Side-chain swaps in an antibody against a CsbD-like protein

The target was a CsbD-like protein from Advenella, possibly just one domain of it. The site was largely helical, with Phe45 lying among acidic and basic side chains.

Target sequence: MIIFKNKWKADAFKVILKERWINLSTDELTEIGGDPEKLMSILQFDYGYPRKAAEREVKSFWASYSAAHV

Starting antibody Fv: VH: EVQLQESGAELVRPGTSVKMSCKAAGYTSTRVRMGWVKQRPGHGLEWIGDINLSNGNINYNEKFKGKATLTADTSSSTAYMQLSSLTSEDSALYYCARLYYYYGILIDYWGQGTLVTVSA VL: DIVMTQSPASLSASVGETVTITCRASENINSKLTWYQQKQGKSPQLLVYNADNLAEGVPSRFSGSGSGTQFSLKINSLQPEDFGSYYCQHLYDTPWTFGTGTKLEIK

The predicted pose of the binder on its target:
Amino acid sequence: MIIFKNKWKADAFKVILKERWINLSTDELTEIGGDPEKLMSILQFDYGYPRKAAEREVKSFWASYSAAHV
Amino acid sequence: EVQLQESGAELVRPGTSVKMSCKAAGYTSTRVRMGWVKQRPGHGLEWIGDINLSNGNINYNEKFKGKATLTADTSSSTAYMQLSSLTSEDSALYYCARLYYYYGILIDYWGQGTLVTVSA
Amino acid sequence: DIVMTQSPASLSASVGETVTITCRASENINSKLTWYQQKQGKSPQLLVYNADNLAEGVPSRFSGSGSGTQFSLKINSLQPEDFGSYYCQHLYDTPWTFGTGTKLEIK
Repeated sequence: MIIFKNKWKADAFKVILKERWINLSTDELTEIGGDPEKLMSILQFDYGYPRKAAEREVKSFWASYSAAHV
Repeated sequence: EVQLQESGAELVRPGTSVKMSCKAAGYTSTRVRMGWVKQRPGHGLEWIGDINLSNGNINYNEKFKGKATLTADTSSSTAYMQLSSLTSEDSALYYCARLYYYYGILIDYWGQGTLVTVSA
Repeated sequence: DIVMTQSPASLSASVGETVTITCRASENINSKLTWYQQKQGKSPQLLVYNADNLAEGVPSRFSGSGSGTQFSLKINSLQPEDFGSYYCQHLYDTPWTFGTGTKLEIK
């Protein structure tokens, strides 16, 4: 779970999410916020990921983002 | 309000194919998938697969791969299912059902069913 | 695939009684369980989603509970219109498998 301290960082994160998953809508990006469980659910629905695949993708994304931005 | 309108009953011969449709009437959002369900007496309900009406992504139940083919026309909010190489085991009532995303995955509307009868 | 098992397979009860139907998942599905009612010759209709949320228009005599692998649907003060078949379904992982079904008959 990432909690963004300001809107600029939250908006930048949405851009990074959209770059990785181009089919995420603006409403979905807002709903996800910094919550990996919400991203996983939305990936299952939009992209049809099996549960374990969604978990692996989200863990990989979170690890990469955290290393680069905090 | 959403209504799912399925195509009419089919009487077909073994070894042929059949294609049925499910049209969503009323307002639909971009967060929908159309699913298909098989019901036979004594076999309950079986999930066949579903298709994302926005991007065409498909999930098949492995049991139905090679039997069912899902397609969609996103401009008309219509999903299609084709069943191939029909046998008597394919005689069933086939429902479409709308998967909807709202803080999780839900199914909120069902069609009235398409009866398929495979008879020599 | 996640296997959903319902109990009992059939049940007879009188109007005014309270009944409980159970559904067991072969693995943890969190709270991603859905209940449907299907009357003879009709499509399934949504009763409960996410284990314990009543769908719009469903009478308050229906309630769902459970999480993980054990779930229940309770019908208080059974009415004549409540007889039919009941199915659970998980929406945790594909394929979205259904339970084996429970037929509720009025004595």

Structures and outcomes alike were computed, and none was checked by experiment. Numbering is sequential along each chain; HC and LC mark the antibody's heavy and light chains, and unmarked residues belong to the target. Each variant was built on, and compared with, the best design so far, called the reference.

1. HC Ser29→Phe and HC Tyr102→Asp replaced residues with no stable target contact. The variant ranked far lower, and no reliable pose emerged. Lost contacts could not explain this; disturbed loops or added negative charge near an acidic surface might.

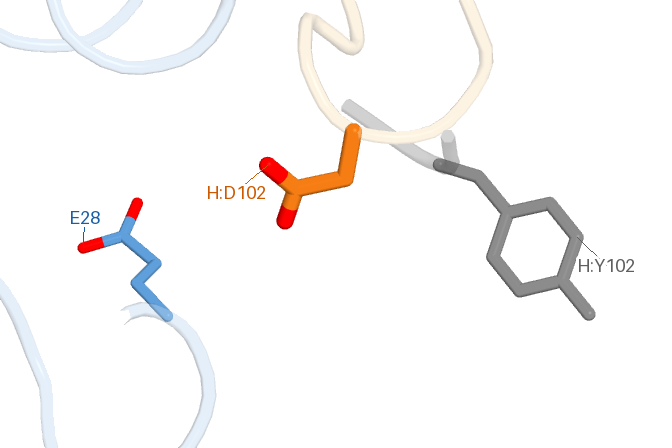
HC Tyr102→Asp near Glu28, overlaid on the reference pose, with the old side chain gray, the new one orange and target residues blue. Each close-up shows one of several predicted models, with close polar atoms joined by dashes; some don't hold up in repeat predictions, and the text doesn't count them.

2. HC Asn52→His replaced a hydrogen-bond partner of the Asp46 backbone, and LC Asn30→Leu a residue grazing Arg51. Predicted affinity increased, making this the reference. The histidine packed against Asp46, the leucine brushed Glu37 and Arg51, and the HC Tyr103 backbone gained a hydrogen bond to Glu31. Better packing may have outweighed the lost bond and a new, like-charged approach of LC Lys32 to Arg51.

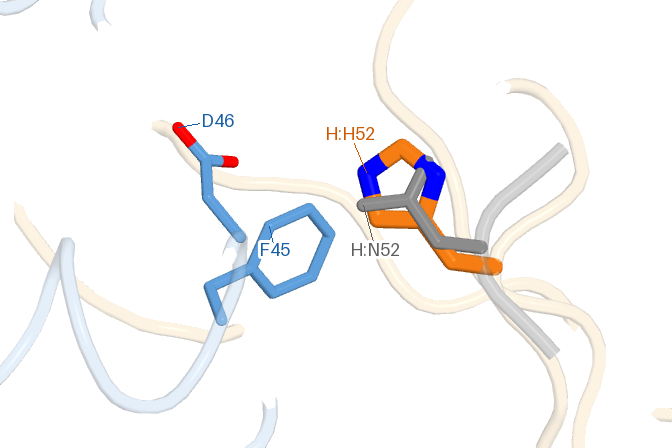
HC Asn52→His beside Phe45 and Asp46.

3. HC Arg33→Gly removed a side chain that lay against Phe45 and hydrogen-bonded to its backbone. LC Tyr92→Trp enlarged a residue resting on Arg51, its backbone bonded to Gln44. The modelled interface deteriorated sharply, leaving no trustworthy pose. Glycine could supply neither of the arginine's interactions, though crowding by tryptophan may also have contributed.

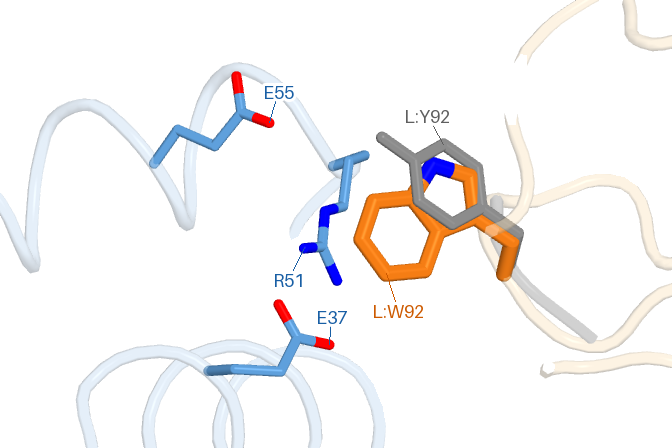
LC Tyr92→Trp overlaid on the reference pose, near Glu37, Arg51 and Glu55.

4. HC Tyr100→Trp changed a residue skimming Phe45, and LC Tyr92→Val shortened the one on Arg51. This pair came out behind in the prediction. Both positions kept their contacts, but HC Tyr103 lost Glu31 and LC Lys32 lost its salt bridge to Glu37, suggesting an indirect cost through shifted neighbours.

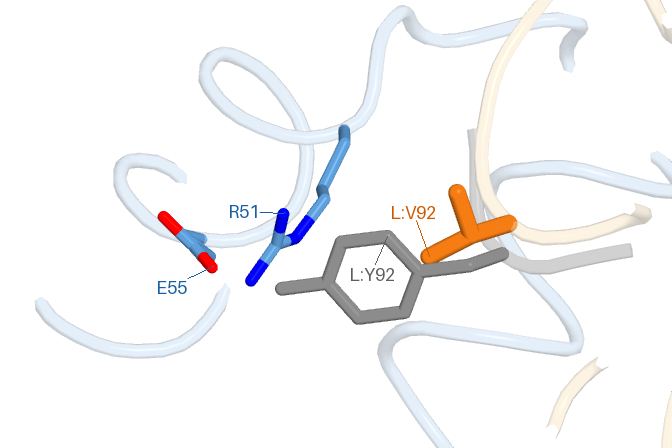
LC Tyr92→Val near Arg51 and Glu55.

5. HC Tyr101→Asp replaced a ring packed against Glu31, Ser41, Ile42 and Phe45. LC Lys32→Glu reversed the charge paired with Glu37. The variant was expected to be a much weaker binder. The aspartate bonded to Ser41 and retained only the Phe45 packing, while the glutamate paired with Arg51. HC Tyr103 and LC Tyr92 lost their backbone bonds. New carboxylates probably suited this glutamate-rich, partly hydrophobic patch poorly.

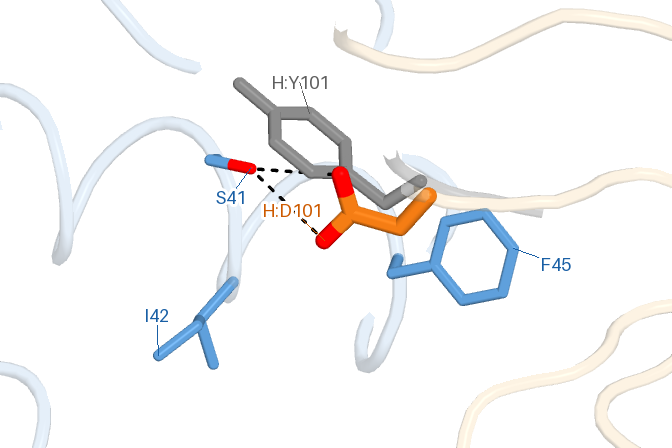
HC Tyr101→Asp with Ser41, Ile42 and Phe45, the old binder overlaid on the new pose.

6. HC Arg31→Lys altered a residue that bonded to the Asn23 backbone, touched Ser25 and formed a salt bridge with Glu28. LC Asp93→Leu replaced one that packed on Arg51 and bonded to its backbone. Predicted affinity decreased steeply, and the pose could not be established. Leucine's inability to form that side-chain bond was a plausible cause, as lysine at least preserved its position's charge.

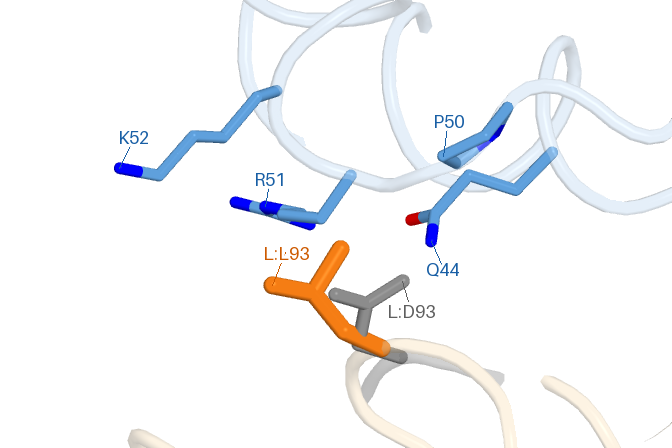
LC Asp93→Leu overlaid on the reference pose, near Gln44, Pro50 and Arg51.

7. LC Leu30→Phe changed the residue brushing Glu37 and Arg51, while LC Tyr92→Met replaced the ring on Arg51. The variant ranked lower. Phenylalanine found no lasting contact, whereas methionine kept both the Arg51 packing and the backbone bond to Gln44. A flat ring may suit the arginine better, but the swaps' effects could not be separated.

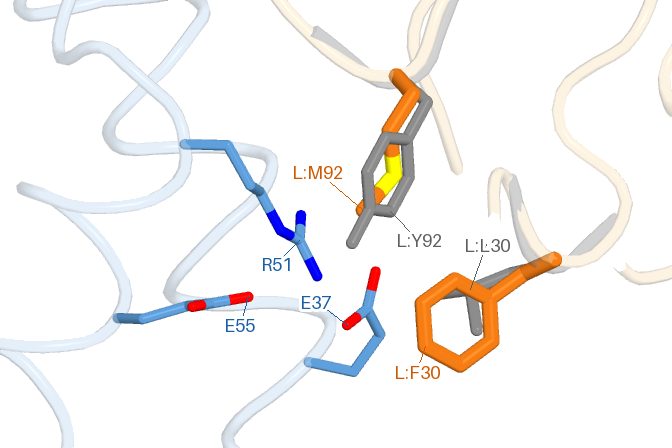
LC Tyr92→Met and LC Leu30→Phe near Glu37, Arg51 and Glu55.

8. HC Val32→Leu lengthened a residue at the edge of Phe45. HC Tyr103→Gln replaced one that packed on Glu31 and bonded to it through the backbone. The ranking was essentially unchanged. Leucine still only grazed Phe45, and glutamine scarcely reached Glu31, suggesting that the tyrosine's contacts were dispensable.

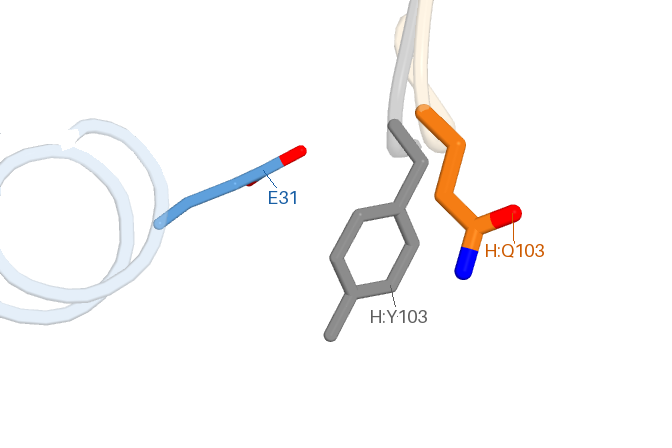
HC Tyr103→Gln beside Glu31.

9. HC Arg33→Gln changed the side chain holding Phe45, and LC Lys32→Thr removed the charge between Glu37 and Arg51. The pair came out far behind in the prediction, without a credible pose. This echoed variant 3, hinting that arginine's reach and flat guanidinium mattered, although losing the Glu37 salt bridge could also have hurt.

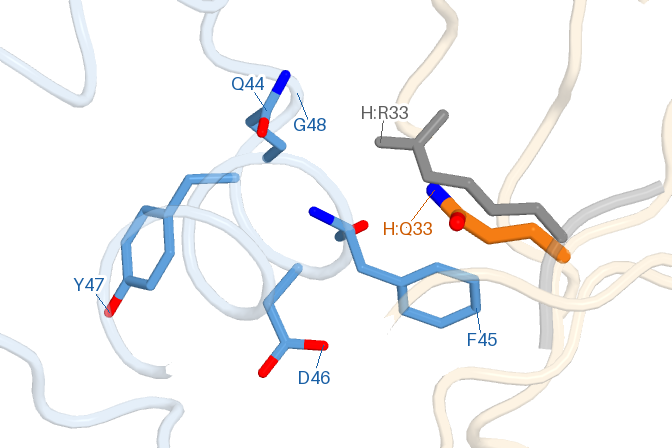
HC Arg33→Gln overlaid on the reference pose, near Phe45, Asp46 and Tyr47.

10. HC Arg31→Lys again altered the partner of Asn23, Ser25 and Glu28, now with HC Tyr103→Gly removing the ring on Glu31. The modelled interface improved, and both swaps entered the reference. Lysine kept the Asn23 bond and formed salt bridges with both Glu28 and Asp46, while glycine hardly met Glu31. The added bridge plausibly helped, and lysine's acceptability here cast further suspicion on LC Asp93→Leu in variant 6.

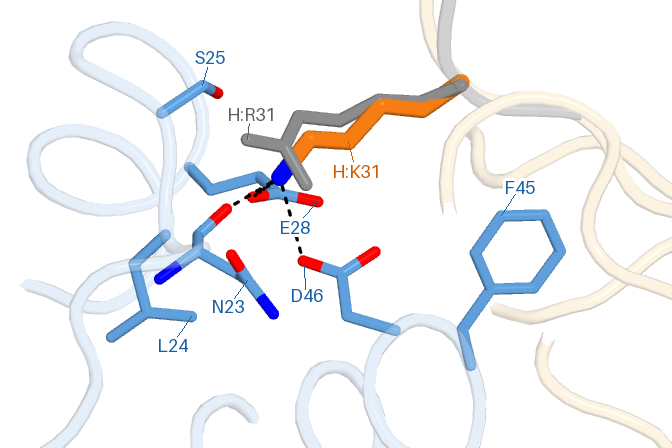
HC Arg31→Lys among Asn23, Ser25, Glu28 and Asp46.

11. HC Lys31→Arg reverted the residue spanning Asn23, Glu28 and Asp46, and LC Leu30→Asn the one grazing Glu37 and Arg51. Predicted affinity decreased. Arginine paired with Glu28 and Glu31, abandoning Asp46 and Asn23; asparagine only brushed Arg51, and LC Lys32 lost Glu37. Which carboxylates were engaged may have mattered more than positive charge alone.

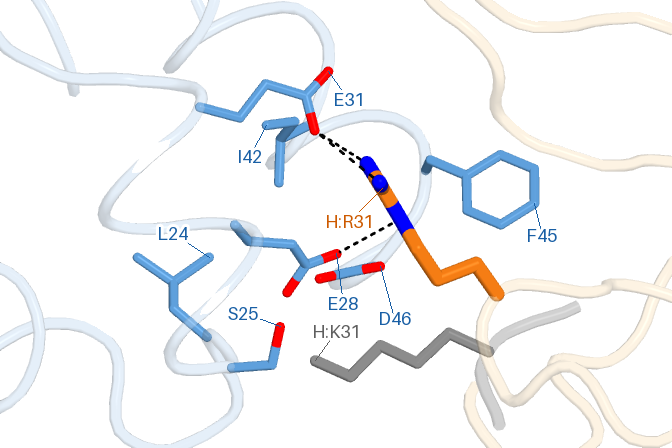
HC Lys31→Arg near Glu28, Glu31 and Asp46.

12. HC Tyr101→Trp enlarged the ring against Glu31, Ser41, Ile42 and Phe45. LC Tyr92→Pro replaced the residue contacting Gln44 and Arg51. The variant ranked much lower and yielded no dependable pose. Proline may have distorted the backbone that bonded to Gln44, or the indole may have been too bulky.

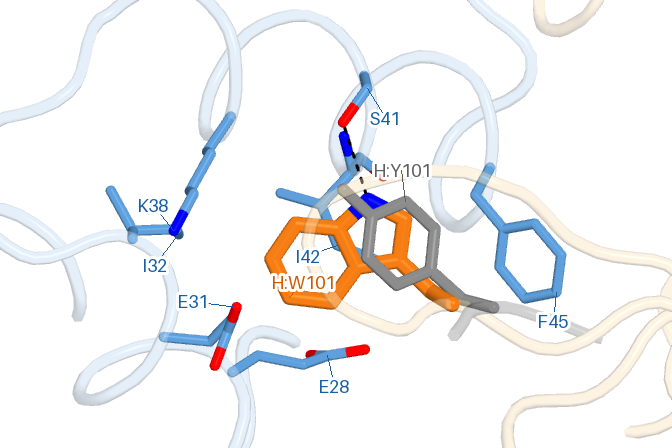
HC Tyr101→Trp among Glu31, Ser41, Ile42 and Phe45.

13. HC Tyr101→Ser trimmed that same ring, while HC Gly103→Arg added a side chain where Glu31 was only grazed. The prediction stayed about level, so the reference stood. Serine packed only on Phe45, and the arginine's backbone bonded to Glu31. Either the ring was less important than it looked, or the arginine compensated.

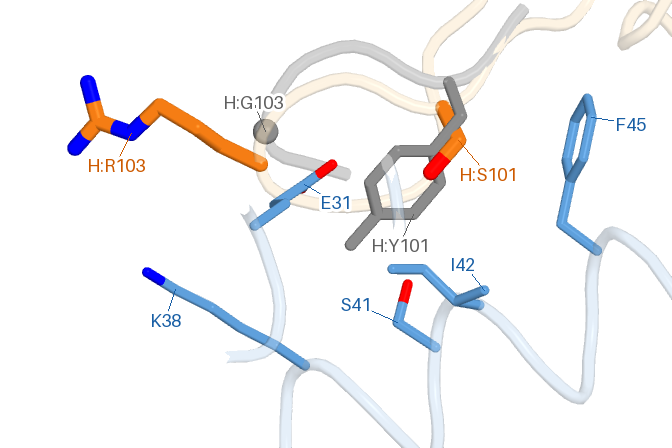
HC Tyr101→Ser and HC Gly103→Arg near Glu31, Ser41, Ile42 and Phe45.

14. HC Leu99→Trp enlarged a residue packed on Phe45, and HC Tyr101→Gly stripped away the ring covering Glu31, Ser41, Ile42 and Phe45. The result was expected to be a weaker binder. Tryptophan still met Phe45, but glycine only skimmed Ile42 and Phe45, and HC Asn59 left Gly48. Gains at HC His52 and HC Tyr102 apparently could not offset a looser or reshaped loop.

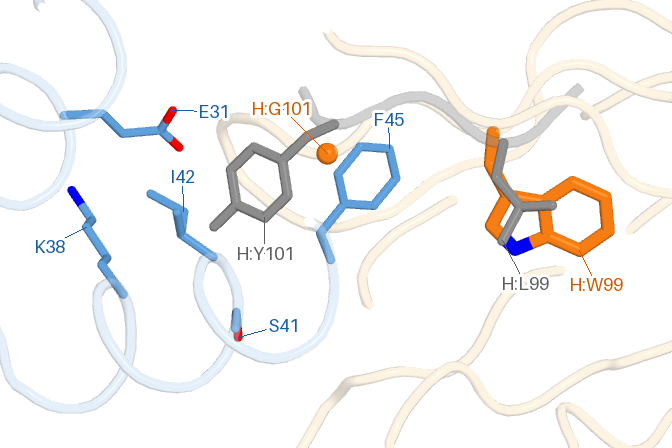
HC Tyr101→Gly and HC Leu99→Trp near Ser41, Ile42 and Phe45.

15. HC Leu99→Val shortened the Phe45 neighbour, and LC Asp93→Gln changed the partner of the Arg51 backbone. The modelled interface deteriorated. Both kept their packing, but glutamine made no bond to Arg51, and HC Asn59 again left Gly48. The missing bond was a likely cost, despite LC Leu30 settling on Glu37 and LC Lys32 bonding to Ser41.

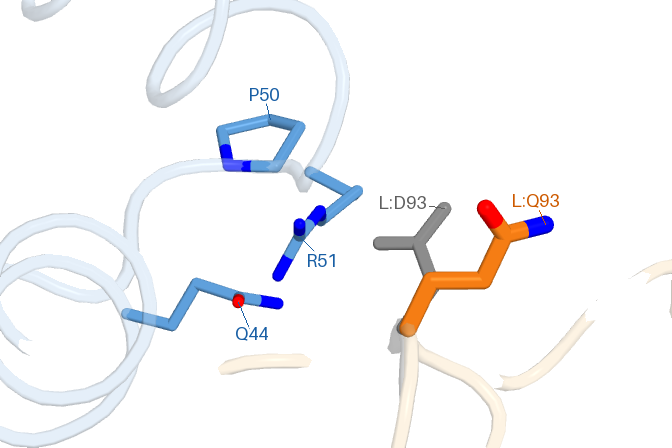
LC Asp93→Gln near Gln44, Pro50 and Arg51.

16. HC Tyr100→Thr and LC Thr94→Ser shrank residues that lightly touched Phe45 and Pro50, respectively. The variant ranked higher and became the reference. Threonine still grazed Phe45, serine had no persistent contact, and HC Asn59 lost Gly48. These contacts did not explain the gain; less bulk may have let the loops settle.

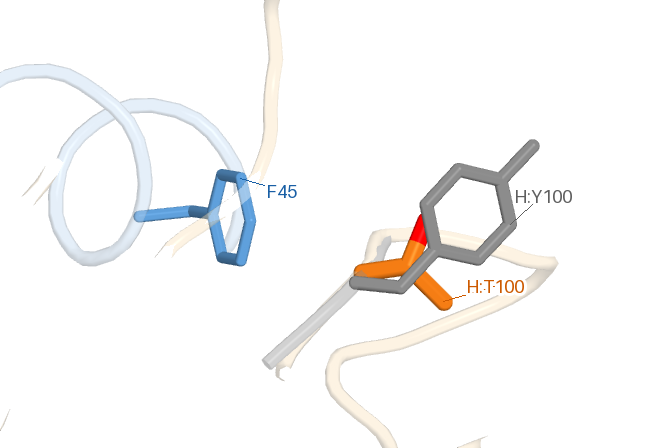
HC Tyr100→Thr beside Phe45.

Variant 16 was the best overall, ranking far above the start with a confidently predicted interface. It carried HC Arg31→Lys, HC Asn52→His, HC Tyr100→Thr, HC Tyr103→Gly, LC Asn30→Leu and LC Thr94→Ser.

Final sequence: VH: EVQLQESGAELVRPGTSVKMSCKAAGYTSTKVRMGWVKQRPGHGLEWIGDIHLSNGNINYNEKFKGKATLTADTSSSTAYMQLSSLTSEDSALYYCARLTYYGGILIDYWGQGTLVTVSA VL: DIVMTQSPASLSASVGETVTITCRASENILSKLTWYQQKQGKSPQLLVYNADNLAEGVPSRFSGSGSGTQFSLKINSLQPEDFGSYYCQHLYDSPWTFGTGTKLEIK

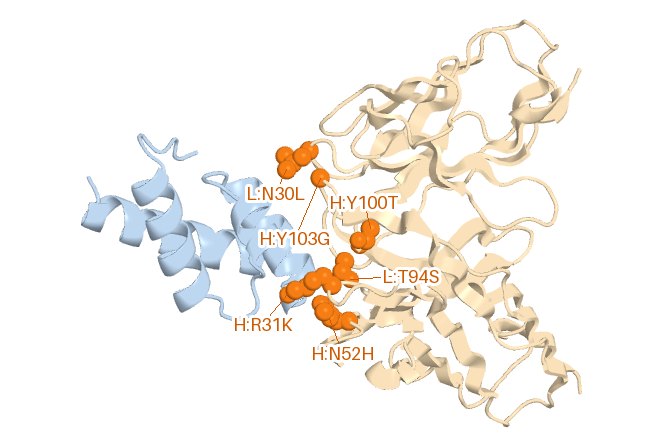
The final complex, with the target pale blue, the binder pale orange and side chains differing from the start as orange spheres.

Because swaps came in pairs, individual preferences remained inferences. The predictions favored holding Phe45 with HC Arg33 and aliphatic packing from HC Ile105, while HC His52 lay against Asp46 and HC Asn55 and HC Asn57 bonded to the Asp46 and Tyr47 backbones. Acidic patches suited lysines: HC Lys31 between Glu28 and Asp46, and LC Lys32 at Glu37. Around Arg51, the models preferred LC Asp93 for its hydrogen bond and LC Tyr92, which in the end also bonded to Glu55. HC Tyr101 covered Ser41 and Ile42, though serine was tolerated alongside HC Arg103, and small residues sufficed at HC 100 and HC 103. The predictions disfavored variants that replaced HC Arg33, LC Lys32, LC Tyr92 or LC Asp93, put acids at HC 101 or HC 102, or crowded HC 99–101 with tryptophan.